# A minibinder against DNA topoisomerase IV

The target was DNA topoisomerase IV from Bacteroidota, possibly a single domain of it.

Target sequence: MKQSIKLLIATIIIGIFSSWTNKTTNECHILHKGTFKYGDSETEIIVKIKGKKHTEYHNDKKYVIESKLEWVNDCEYNMTMKKVTIPDFPYGPGDVMNVKIKRVEGKEIYYTSTVKGQSWNGKLIKIG

Starting binder sequence: DEELEEIAEFIKEYLSEINPEFAELFEEREKEVLENIDPLEPMSAMVFLGEQLQKYKKKVRKLAKKIGLSDEKTEEIIQLFKRFNNKVFQRLFQ

In silico complex, binder last:
Amino acid sequence: MKQSIKLLIATIIIGIFSSWTNKTTNECHILHKGTFKYGDSETEIIVKIKGKKHTEYHNDKKYVIESKLEWVNDCEYNMTMKKVTIPDFPYGPGDVMNVKIKRVEGKEIYYTSTVKGQSWNGKLIKIG
Amino acid sequence: DEELEEIAEFIKEYLSEINPEFAELFEEREKEVLENIDPLEPMSAMVFLGEQLQKYKKKVRKLAKKIGLSDEKTEEIIQLFKRFNNKVFQRLFQ
């Protein structure tokens, strides 16, 4: 009786550890490369990610933000802005934006951005 | 928002002492900001604020030239428009 209970407890603990799979981490790879739309608005902001390059186009490429992208883990990256052509934008070259993916729902990526201690939530939609 | 309204009223009062047309420009911009900012889309809001500030800096400089205002005073007026932008940014990000 006591040995059977000890084996059951050990089996449960092993089962718990085996089920410790971060499903969100696997889904986060959708953001590692591709073309994305910001939010639900039609085509105003397009984000392209390839390798260590993060490029954000505004107003049909009228403005651009070019950044160096560095993944901290599968679901978190830092981007250091290199070029910003948006007039009077509050951030510029050398500023670092941290992005943490909160969840992925199909092609929709929900995230939190932080720059200079200020945070906001956003959504990207993979379109290519 | 009481803080945003208070700073806007202070700026408009100050601008009116210089020339009422600057206060009118600021009020026009204030209305466009309040009508067009979506706090649920802060990236689009930041781009809009930058474009609108650029538009109004040009209008301020044009008016300042028309009335013979010094460059120093013109820049002071532009800084008040920027100060309003910074307050709107603060409200977006809480």
């Amino acid at each position: 009786m006591k040995q059977s209970i000890k084996l059951l407890i050990a089996t449960i603990i092993i089962g718990i550890f085996s089920s410790w799979t971060n499903k969100t981490t696997n889904e986060c790879h959708i953001l590692h490369k591709g073309t994305f739309k910001y939010g639900d608005s039609e085509t105003e902001i397009i984000v392209k990610i390839k390798g260590k390059k993060h490029t954000e186009y505004h107003n049909d490429k009228k403005y651009v933000i070019e950044s160096k992208l560095e993944w901290v883990n599968d679901c978190e990256y830092n981007m250091t802005m290199k070029k910003v052509t948006i007039p009077d934008f509050p951030y510029g070259p050398g500023d670092v934006m941290n992005v943490k993916i909160k969840r992925v729902e199909g092609k929709e990526i929900y995230y939190t951005s932080t720059v200079k201690g200020q945070s906001w939530n956003g959504k990207l939609i993979k379109i290519g | 928002d009481e803080e945003l309204e208070e700073i806007a009223e202070f700026i408009k009062e100050y601008l009116s002492e210089i020339n009422p047309e600057f206060a009118e420009l600021f009020e026009e911009r204030e209305k466009e900001v309040l009508e067009n900012i979506d706090p649920l889309e802060p990236m689009s809001a930041m781009v809009f604020l930058g474009e609108q500030l650029q538009k109004y800096k040009k209008k301020v400089r044009k008016l300042a030239k028309k009335i013979g205002l010094s460059d120093e005073k013109t820049e002071e007026i532009i800084q008040l428009f920027k100060r309003f932008n910074n307050k709107v940014f603060q409200r977006l990000f809480q």

All structures and changes in binding described here were computed, and none was measured.

## The middle of helix 3

Trial 1 changed the binder's valine 47 to leucine and leucine 53 to lysine, and the predicted effect was strongly negative. Both sat in helix 3, where Val47 had rested against the target's His58, Tyr63 and Ile86, and Leu53 against its Asp88. No reliable bound structure emerged. The longer leucine may have crowded a snug site, but either mutation could have been responsible. The starting design remained the template, meaning the best design so far, on which each trial was built.

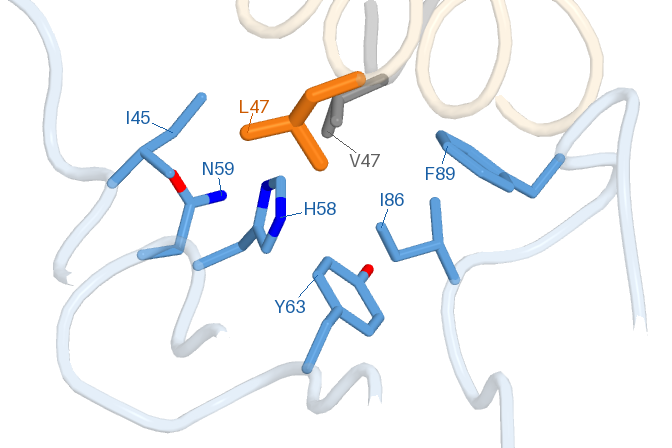
Valine 47 to leucine near the target's His58, Tyr63 and Ile86, with the old side chain gray, the new one orange and target residues blue. Each close-up shows one of several predicted models, with close polar atoms joined by dashes; only those that persist from model to model count as bonds in the text.

Trial 2 combined methionine 46 to phenylalanine, glutamate 51 to lysine, leucine 53 to valine and, in helix 4, phenylalanine 89 to leucine. This variant was predicted to bind far worse, could not be docked with confidence and was dropped. The binder's Glu51 had formed hydrogen bonds with the target's Asn59 and Tyr63 and a salt bridge with its Lys62. Reversing that charge plausibly turned attraction into repulsion, although the other mutations may also have contributed.

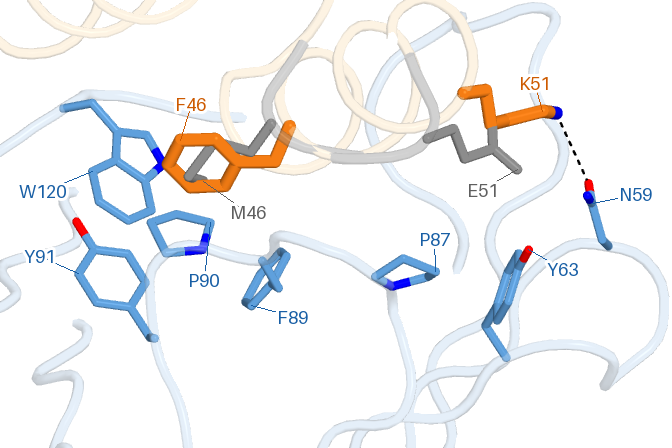
Methionine 46 to phenylalanine and glutamate 51 to lysine, with the target's Asn59, Tyr63, Phe89 and Trp120.

In trial 3, glutamine 54 to histidine was computed to be favorable, and it entered the template. Old and new side chains alike touched the target's Pro87, so the contacts alone did not explain the gain. A flat, less flexible imidazole may simply have sat better against the proline ring.

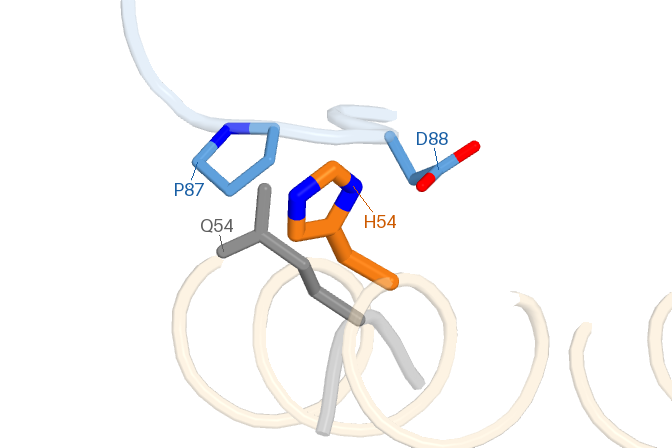
Glutamine 54 to histidine beside the target's Pro87 and Asp88.

## The start of helix 3

Trial 4 changed proline 42 to valine, with a strongly negative predicted effect. Pro42 had leaned on the target's Trp120, whereas the variant had no dependable placement and was set aside. Proline restricts the backbone and suits the first turn of a helix, so this template may have relied on its rigidity there.

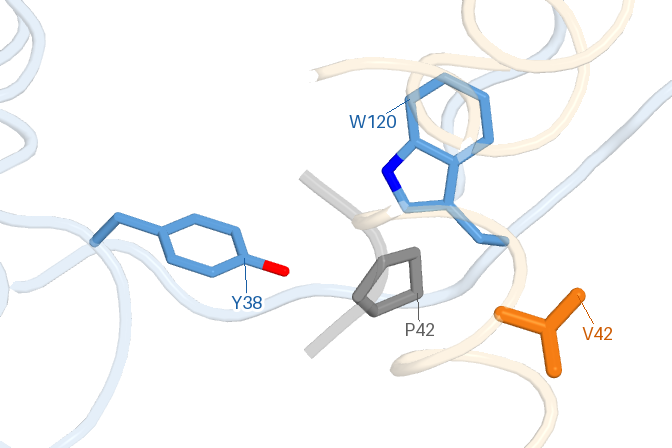
Proline 42 to valine, overlaid on the template's pose, with the target's Tyr38 and Trp120.

Methionine 43 to tryptophan, in trial 5, was computed to be about neutral. Met43 had touched the target's Tyr38, Ile45, His58 and Phe89. The indole kept Tyr38 and Phe89, reached Tyr91, Met97 and Trp120, and formed a hydrogen bond with Glu56. However, it gave up Ile45 and His58, and the binder's Met46 lost the target's Phe89. Gains and losses apparently cancelled, and methionine stayed.

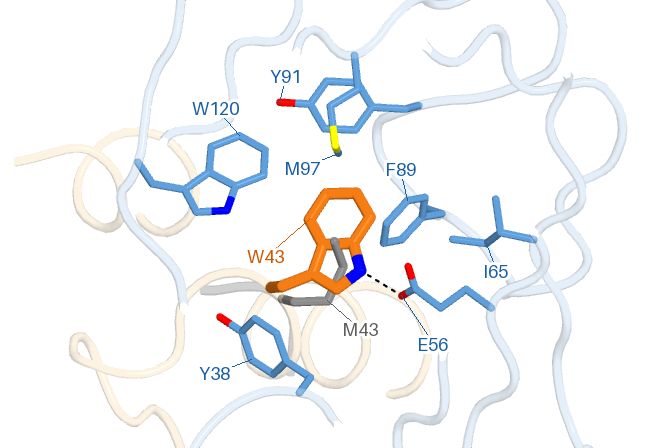
Methionine 43 to tryptophan among the target's Tyr38, Glu56, Phe89, Tyr91 and Trp120.

## Helix 3 and the binder's tail

Trial 6 paired glycine 50 to alanine with phenylalanine 93 to histidine. The design was predicted to bind better and became the template. Gly50 had only grazed the target's Pro87 and Asp88, while the new methyl group met its Phe89. In the tail, Phe93 had lain against the target's Gln118, Ser119 and Trp120, a region His93 merely brushed. The binder's His54 also gained a hydrogen bond to the target's Asp88, and the binder's Phe89 moved from the target's Pro90 to Trp120. Alanine could have filled a small gap and steadied the helix, but its contribution was not isolated.

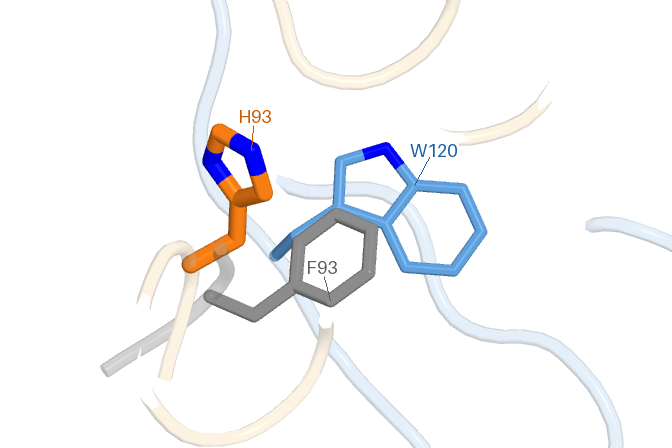
Phenylalanine 93 to histidine near the target's Trp120, with the earlier binder overlaid on the new pose.

## The supporting helices and the loop before helix 3

Trial 7, leucine 25 to isoleucine, left predicted binding essentially unchanged and was not kept. Neither side chain at this helix 2 position maintained contact with the target, which probably explained why the swap mattered so little.

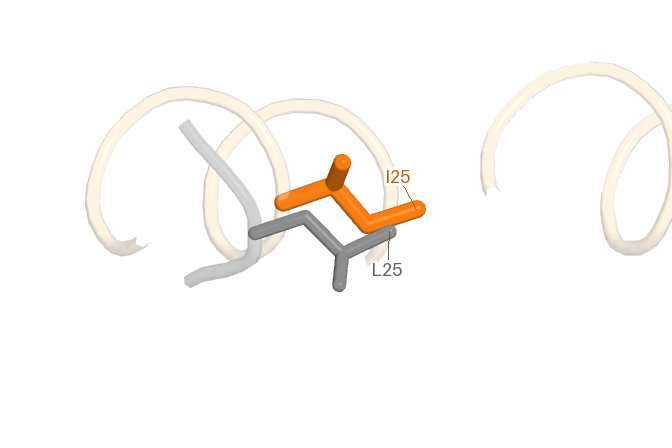
Leucine 25 to isoleucine, with no target residue close enough to show.

Trial 8 changed glutamate 41 to proline and proline 42 to valine, and the predicted effect was neutral, so the template stood. Pro41 kept the glutamate's contact with the target's Tyr38 and added its Ser41. Val42 still touched the target's Trp120, and the backbones of Val42 and Met43 formed hydrogen bonds with Tyr38. The same valine had been very costly in trial 4. A neighboring proline may have restored the lost rigidity, though the template had also changed in between.

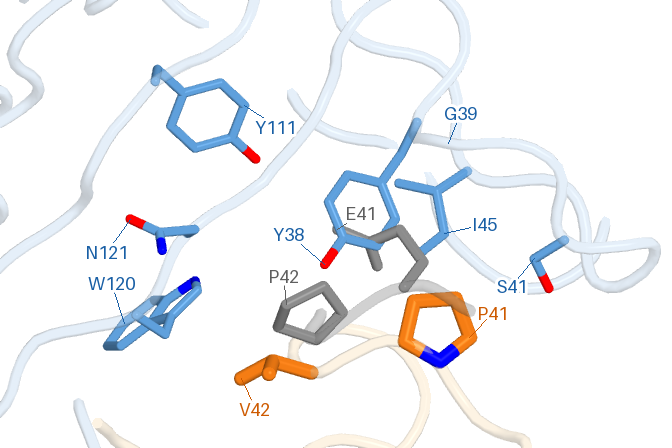
Glutamate 41 to proline and proline 42 to valine, near the target's Tyr38, Ser41 and Trp120.

In trial 9, asparagine 86 to alanine was computed to be neither favorable nor unfavorable, and asparagine was retained. This helix 4 position made no lasting contact with the target before or after, so removing its amide apparently cost the interface nothing.

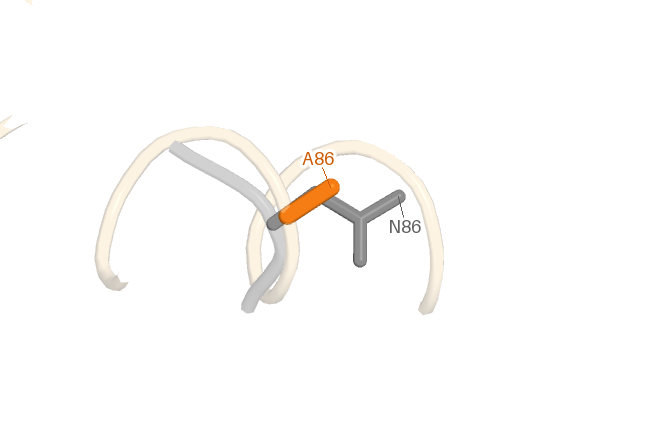
Asparagine 86 to alanine, with no target residue within drawing range.

Trial 10 combined tyrosine 14 to lysine with glutamate 41 to proline. The variant was predicted to bind about as well as the template and did not replace it. Position 14, in helix 1, stayed clear of the interface. Pro41 touched the target's Tyr38 and Thr43, and the binder's Met43 gained a backbone hydrogen bond to Tyr38. Meanwhile the binder's Met46 lost the target's Phe89 and Tyr91, which may have offset those additions.

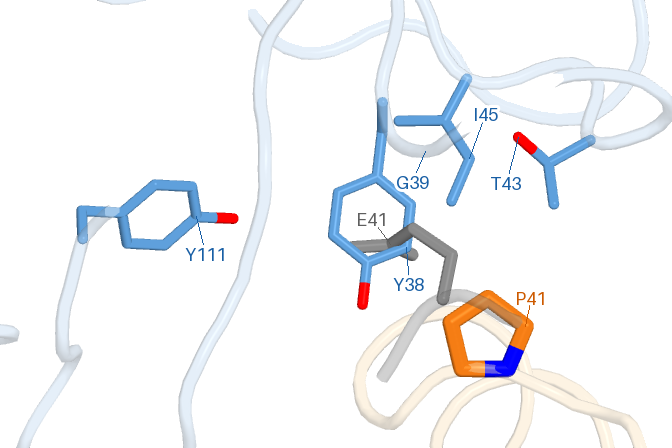
Glutamate 41 to proline beside the target's Tyr38 and Thr43.

## The target's aromatic patch and its surroundings

For trial 11, methionine 43 to leucine with lysine 57 to aspartate, the predicted effect was negative, and neither was kept. Leu43 retained the target's Tyr38, added a backbone hydrogen bond to it, and reached Ile45 and His58. Lys57 had formed a salt bridge with the target's Asp88, but Asp57 no longer engaged the target. Replacing a complementary charge with a like one seemed the likelier cause, although the binder's Met46 also lost packing.

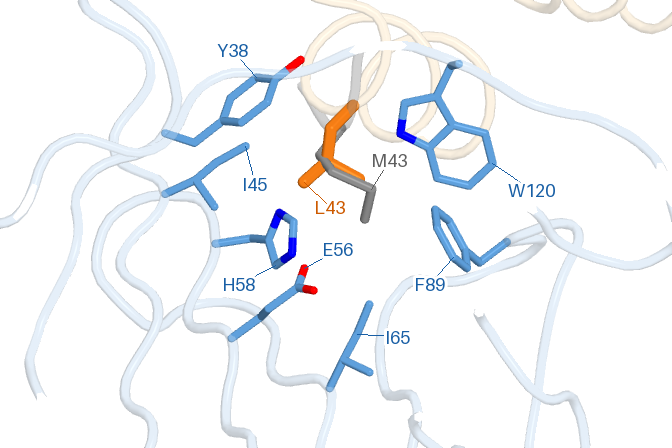
Methionine 43 to leucine among the target's Tyr38, Ile45 and His58.

Trial 12 changed isoleucine 18 to valine, glutamate 41 to proline, methionine 46 to phenylalanine and phenylalanine 84 to tyrosine. The set was computed to be favorable and was carried forward whole. Positions 18 and 84 lay off the interface. Pro41 again met the target's Tyr38 and Thr43, while the binder's Met43 gained the backbone hydrogen bond to Tyr38 and a contact with Trp120.

Met46 had spread across the target's Phe89, Pro90, Tyr91 and Trp120, whereas Phe46 touched just Phe89 and Trp120. A rigid ring among aromatic neighbors was a plausible source of the gain, especially as Pro41 had brought no net benefit in earlier combinations. Still, no variant separated these mutations.

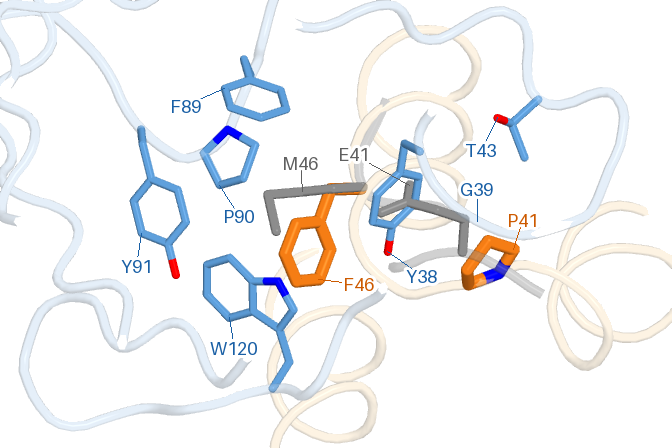
Methionine 46 to phenylalanine and glutamate 41 to proline, with the target's Tyr38, Thr43, Phe89 and Trp120.

With phenylalanine 89 to valine in trial 13, the binder was predicted to bind worse, and the template was kept. The binder's Phe89 had covered the target's Pro90 and Tyr91, but valine reached only Pro90. The binder's Phe46 picked up both residues, while its Val47 lost the target's Ile86. The smaller side chain probably left a gap that this rearrangement could not make good.

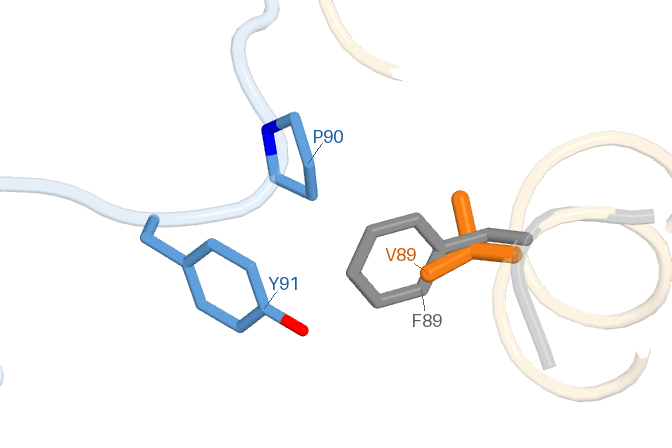
The binder's phenylalanine 89 to valine beside the target's Pro90 and Tyr91.

## Helix 1

Trial 14 changed isoleucine 7 to leucine and leucine 15 to alanine, with no appreciable predicted effect, and neither was adopted. Both positions lacked persistent target contacts in either form, and any change in the binder's own packing seemed not to reach the interface.

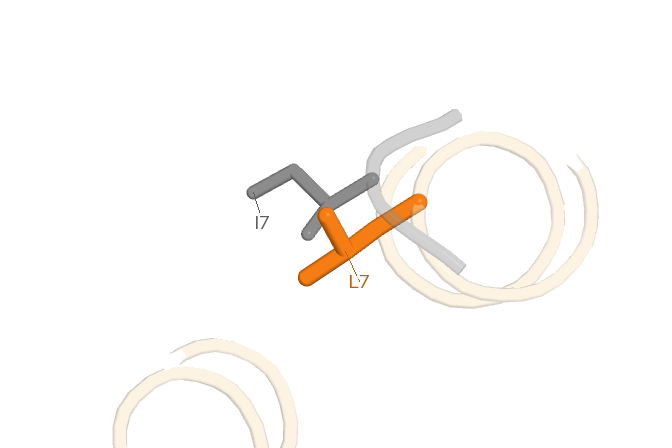
Isoleucine 7 to leucine, with no target residue near enough to appear.

## Helix 3 along the target's Ile86 to Tyr91 loop

Histidine 54 to phenylalanine, in trial 15, was computed to be unfavorable, so histidine stayed. His54 had rested on the target's Pro87 and formed a hydrogen bond with Asp88. Phenylalanine touched both but had no polar group to offer the carboxylate. Together with trial 3, this suggested that the site preferred a ring that could also donate a hydrogen bond.

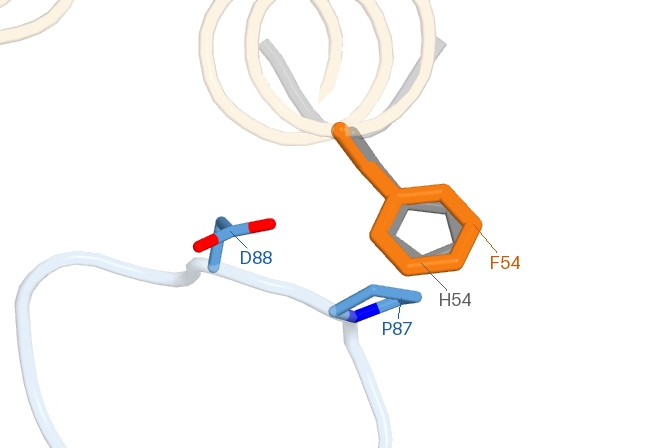
Histidine 54 to phenylalanine next to the target's Pro87 and Asp88.

Trial 16 paired alanine 50 to glutamate with glutamate 51 to glutamine. It was predicted to bind far worse, gave no trustworthy complex and was discarded. Glu50 would have put a longer, charged side chain where a methyl group had met the target's Phe89, close to the acidic Asp88. Gln51 lacked the charge that may have strengthened hydrogen bonds to the target's Asn59 and Tyr63. Either could have done the damage.

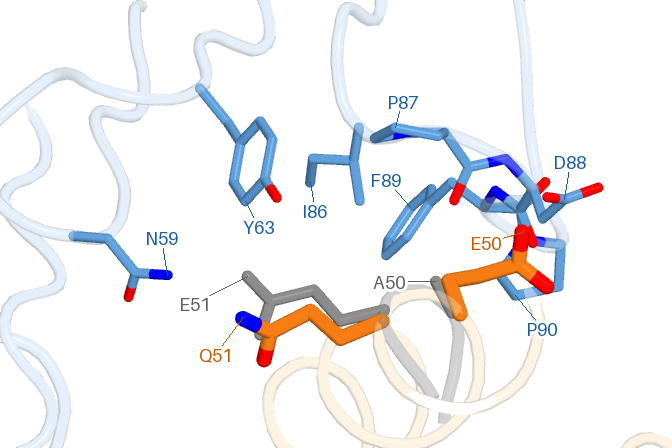
Glutamate 51 to glutamine and alanine 50 to glutamate, overlaid on the template's pose, with the target's Asn59, Tyr63, Asp88 and Phe89.

Trial 17 combined serine 44 to asparagine, alanine 50 to leucine, glutamate 51 to glutamine and leucine 53 to histidine. The predicted effect was strongly negative, the binding arrangement was uncertain, and the template was unchanged. Ser44 had only skimmed the target's Tyr38, Thr43 and Ile45, and Leu53 had touched its Asp88. As in trial 16, position 50 grew and position 51 lost its charge, which made them suspects without clearing the others.

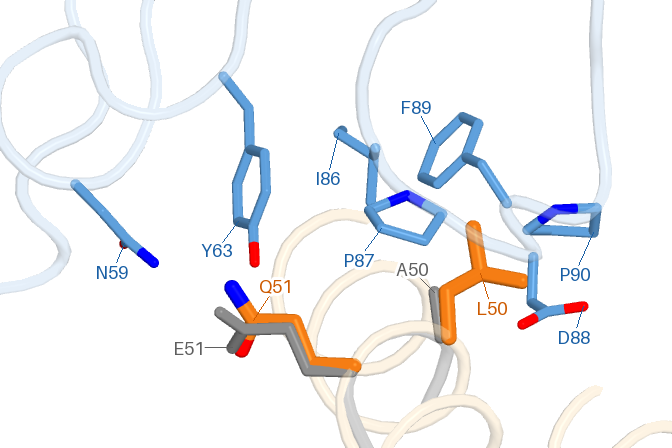
Glutamate 51 to glutamine and alanine 50 to leucine, overlaid on the template's pose, near the target's Asn59, Tyr63 and Phe89.

Trial 18 changed phenylalanine 46 to methionine and alanine 50 to tryptophan. The pair was computed to be highly unfavorable and was not kept. Met46 regained its reach across the target's Phe89, Pro90, Tyr91 and Trp120. Trp50 lay against the target's Asp88, Phe89 and Pro90 and formed a hydrogen bond with the Asp88 backbone. Yet the binder's Pro41, Leu53 and Phe89 lost the target's Thr43, Asp88 and Pro90, respectively. Since earlier templates had tolerated Met46, the bulky indole was the likelier cause, perhaps by displacing the helix despite its added contacts.

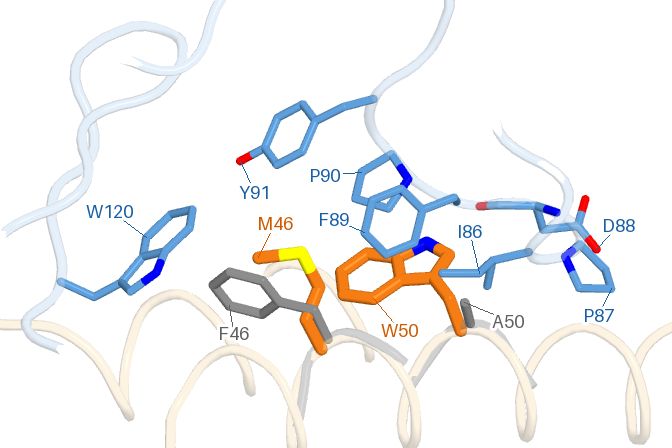
Alanine 50 to tryptophan and phenylalanine 46 to methionine, with the target's Asp88, Phe89, Pro90 and Trp120.

## What this target wants from a binder

The best design came from trial 12 and carried Val18, Pro41, Phe46, Ala50, His54, Tyr84 and His93. It was predicted to bind far better than the starting design, with a confidently modelled interface.

Final binder sequence: DEELEEIAEFIKEYLSEVNPEFAELFEEREKEVLENIDPLPPMSAFVFLAEQLHKYKKKVRKLAKKIGLSDEKTEEIIQLFKRYNNKVFQRLHQ

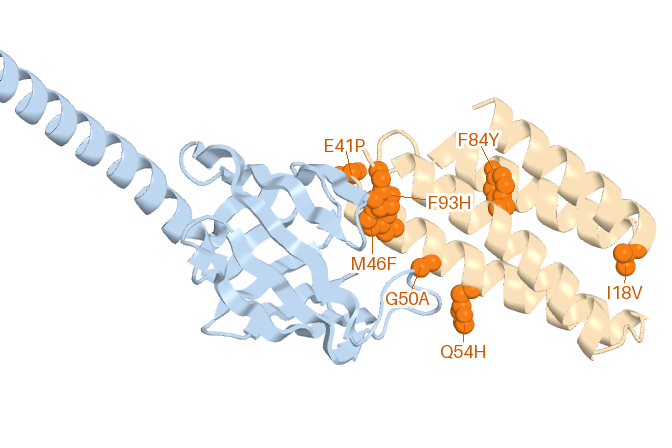
The whole final complex, with the target pale blue, the binder pale orange and side chains that differ from the start as orange spheres.

The predictions favored an interface carried mainly by helix 3. Its Pro42, Met43 and Phe46 offered nonpolar surfaces to the aromatic patch formed by the target's Tyr38, Phe89 and Trp120, and the compact Val47 met the target's His58 and Ile86. Position 43 also tolerated tryptophan. From helix 4, a large ring at position 89 covered the target's Pro90 and Tyr91, while the tail's His93 and Gln94 lay along its Ser119 and Trp120.

Further along helix 3, the predictions favored a small alanine at 50, glutamate at 51 for the target's Asn59 and Tyr63, and leucine at 53, histidine at 54 and a positive lysine at 57 around its Pro87 and Asp88.

They argued against shrinking the binder's Phe89 to valine, removing the polar group at 54, or replacing Pro42 without a proline beside it. Bulk at 50, loss of the negative charge at 51, an acid at 57 and substitutions at 47 or 53 also looked best avoided, although these were tested only alongside other mutations.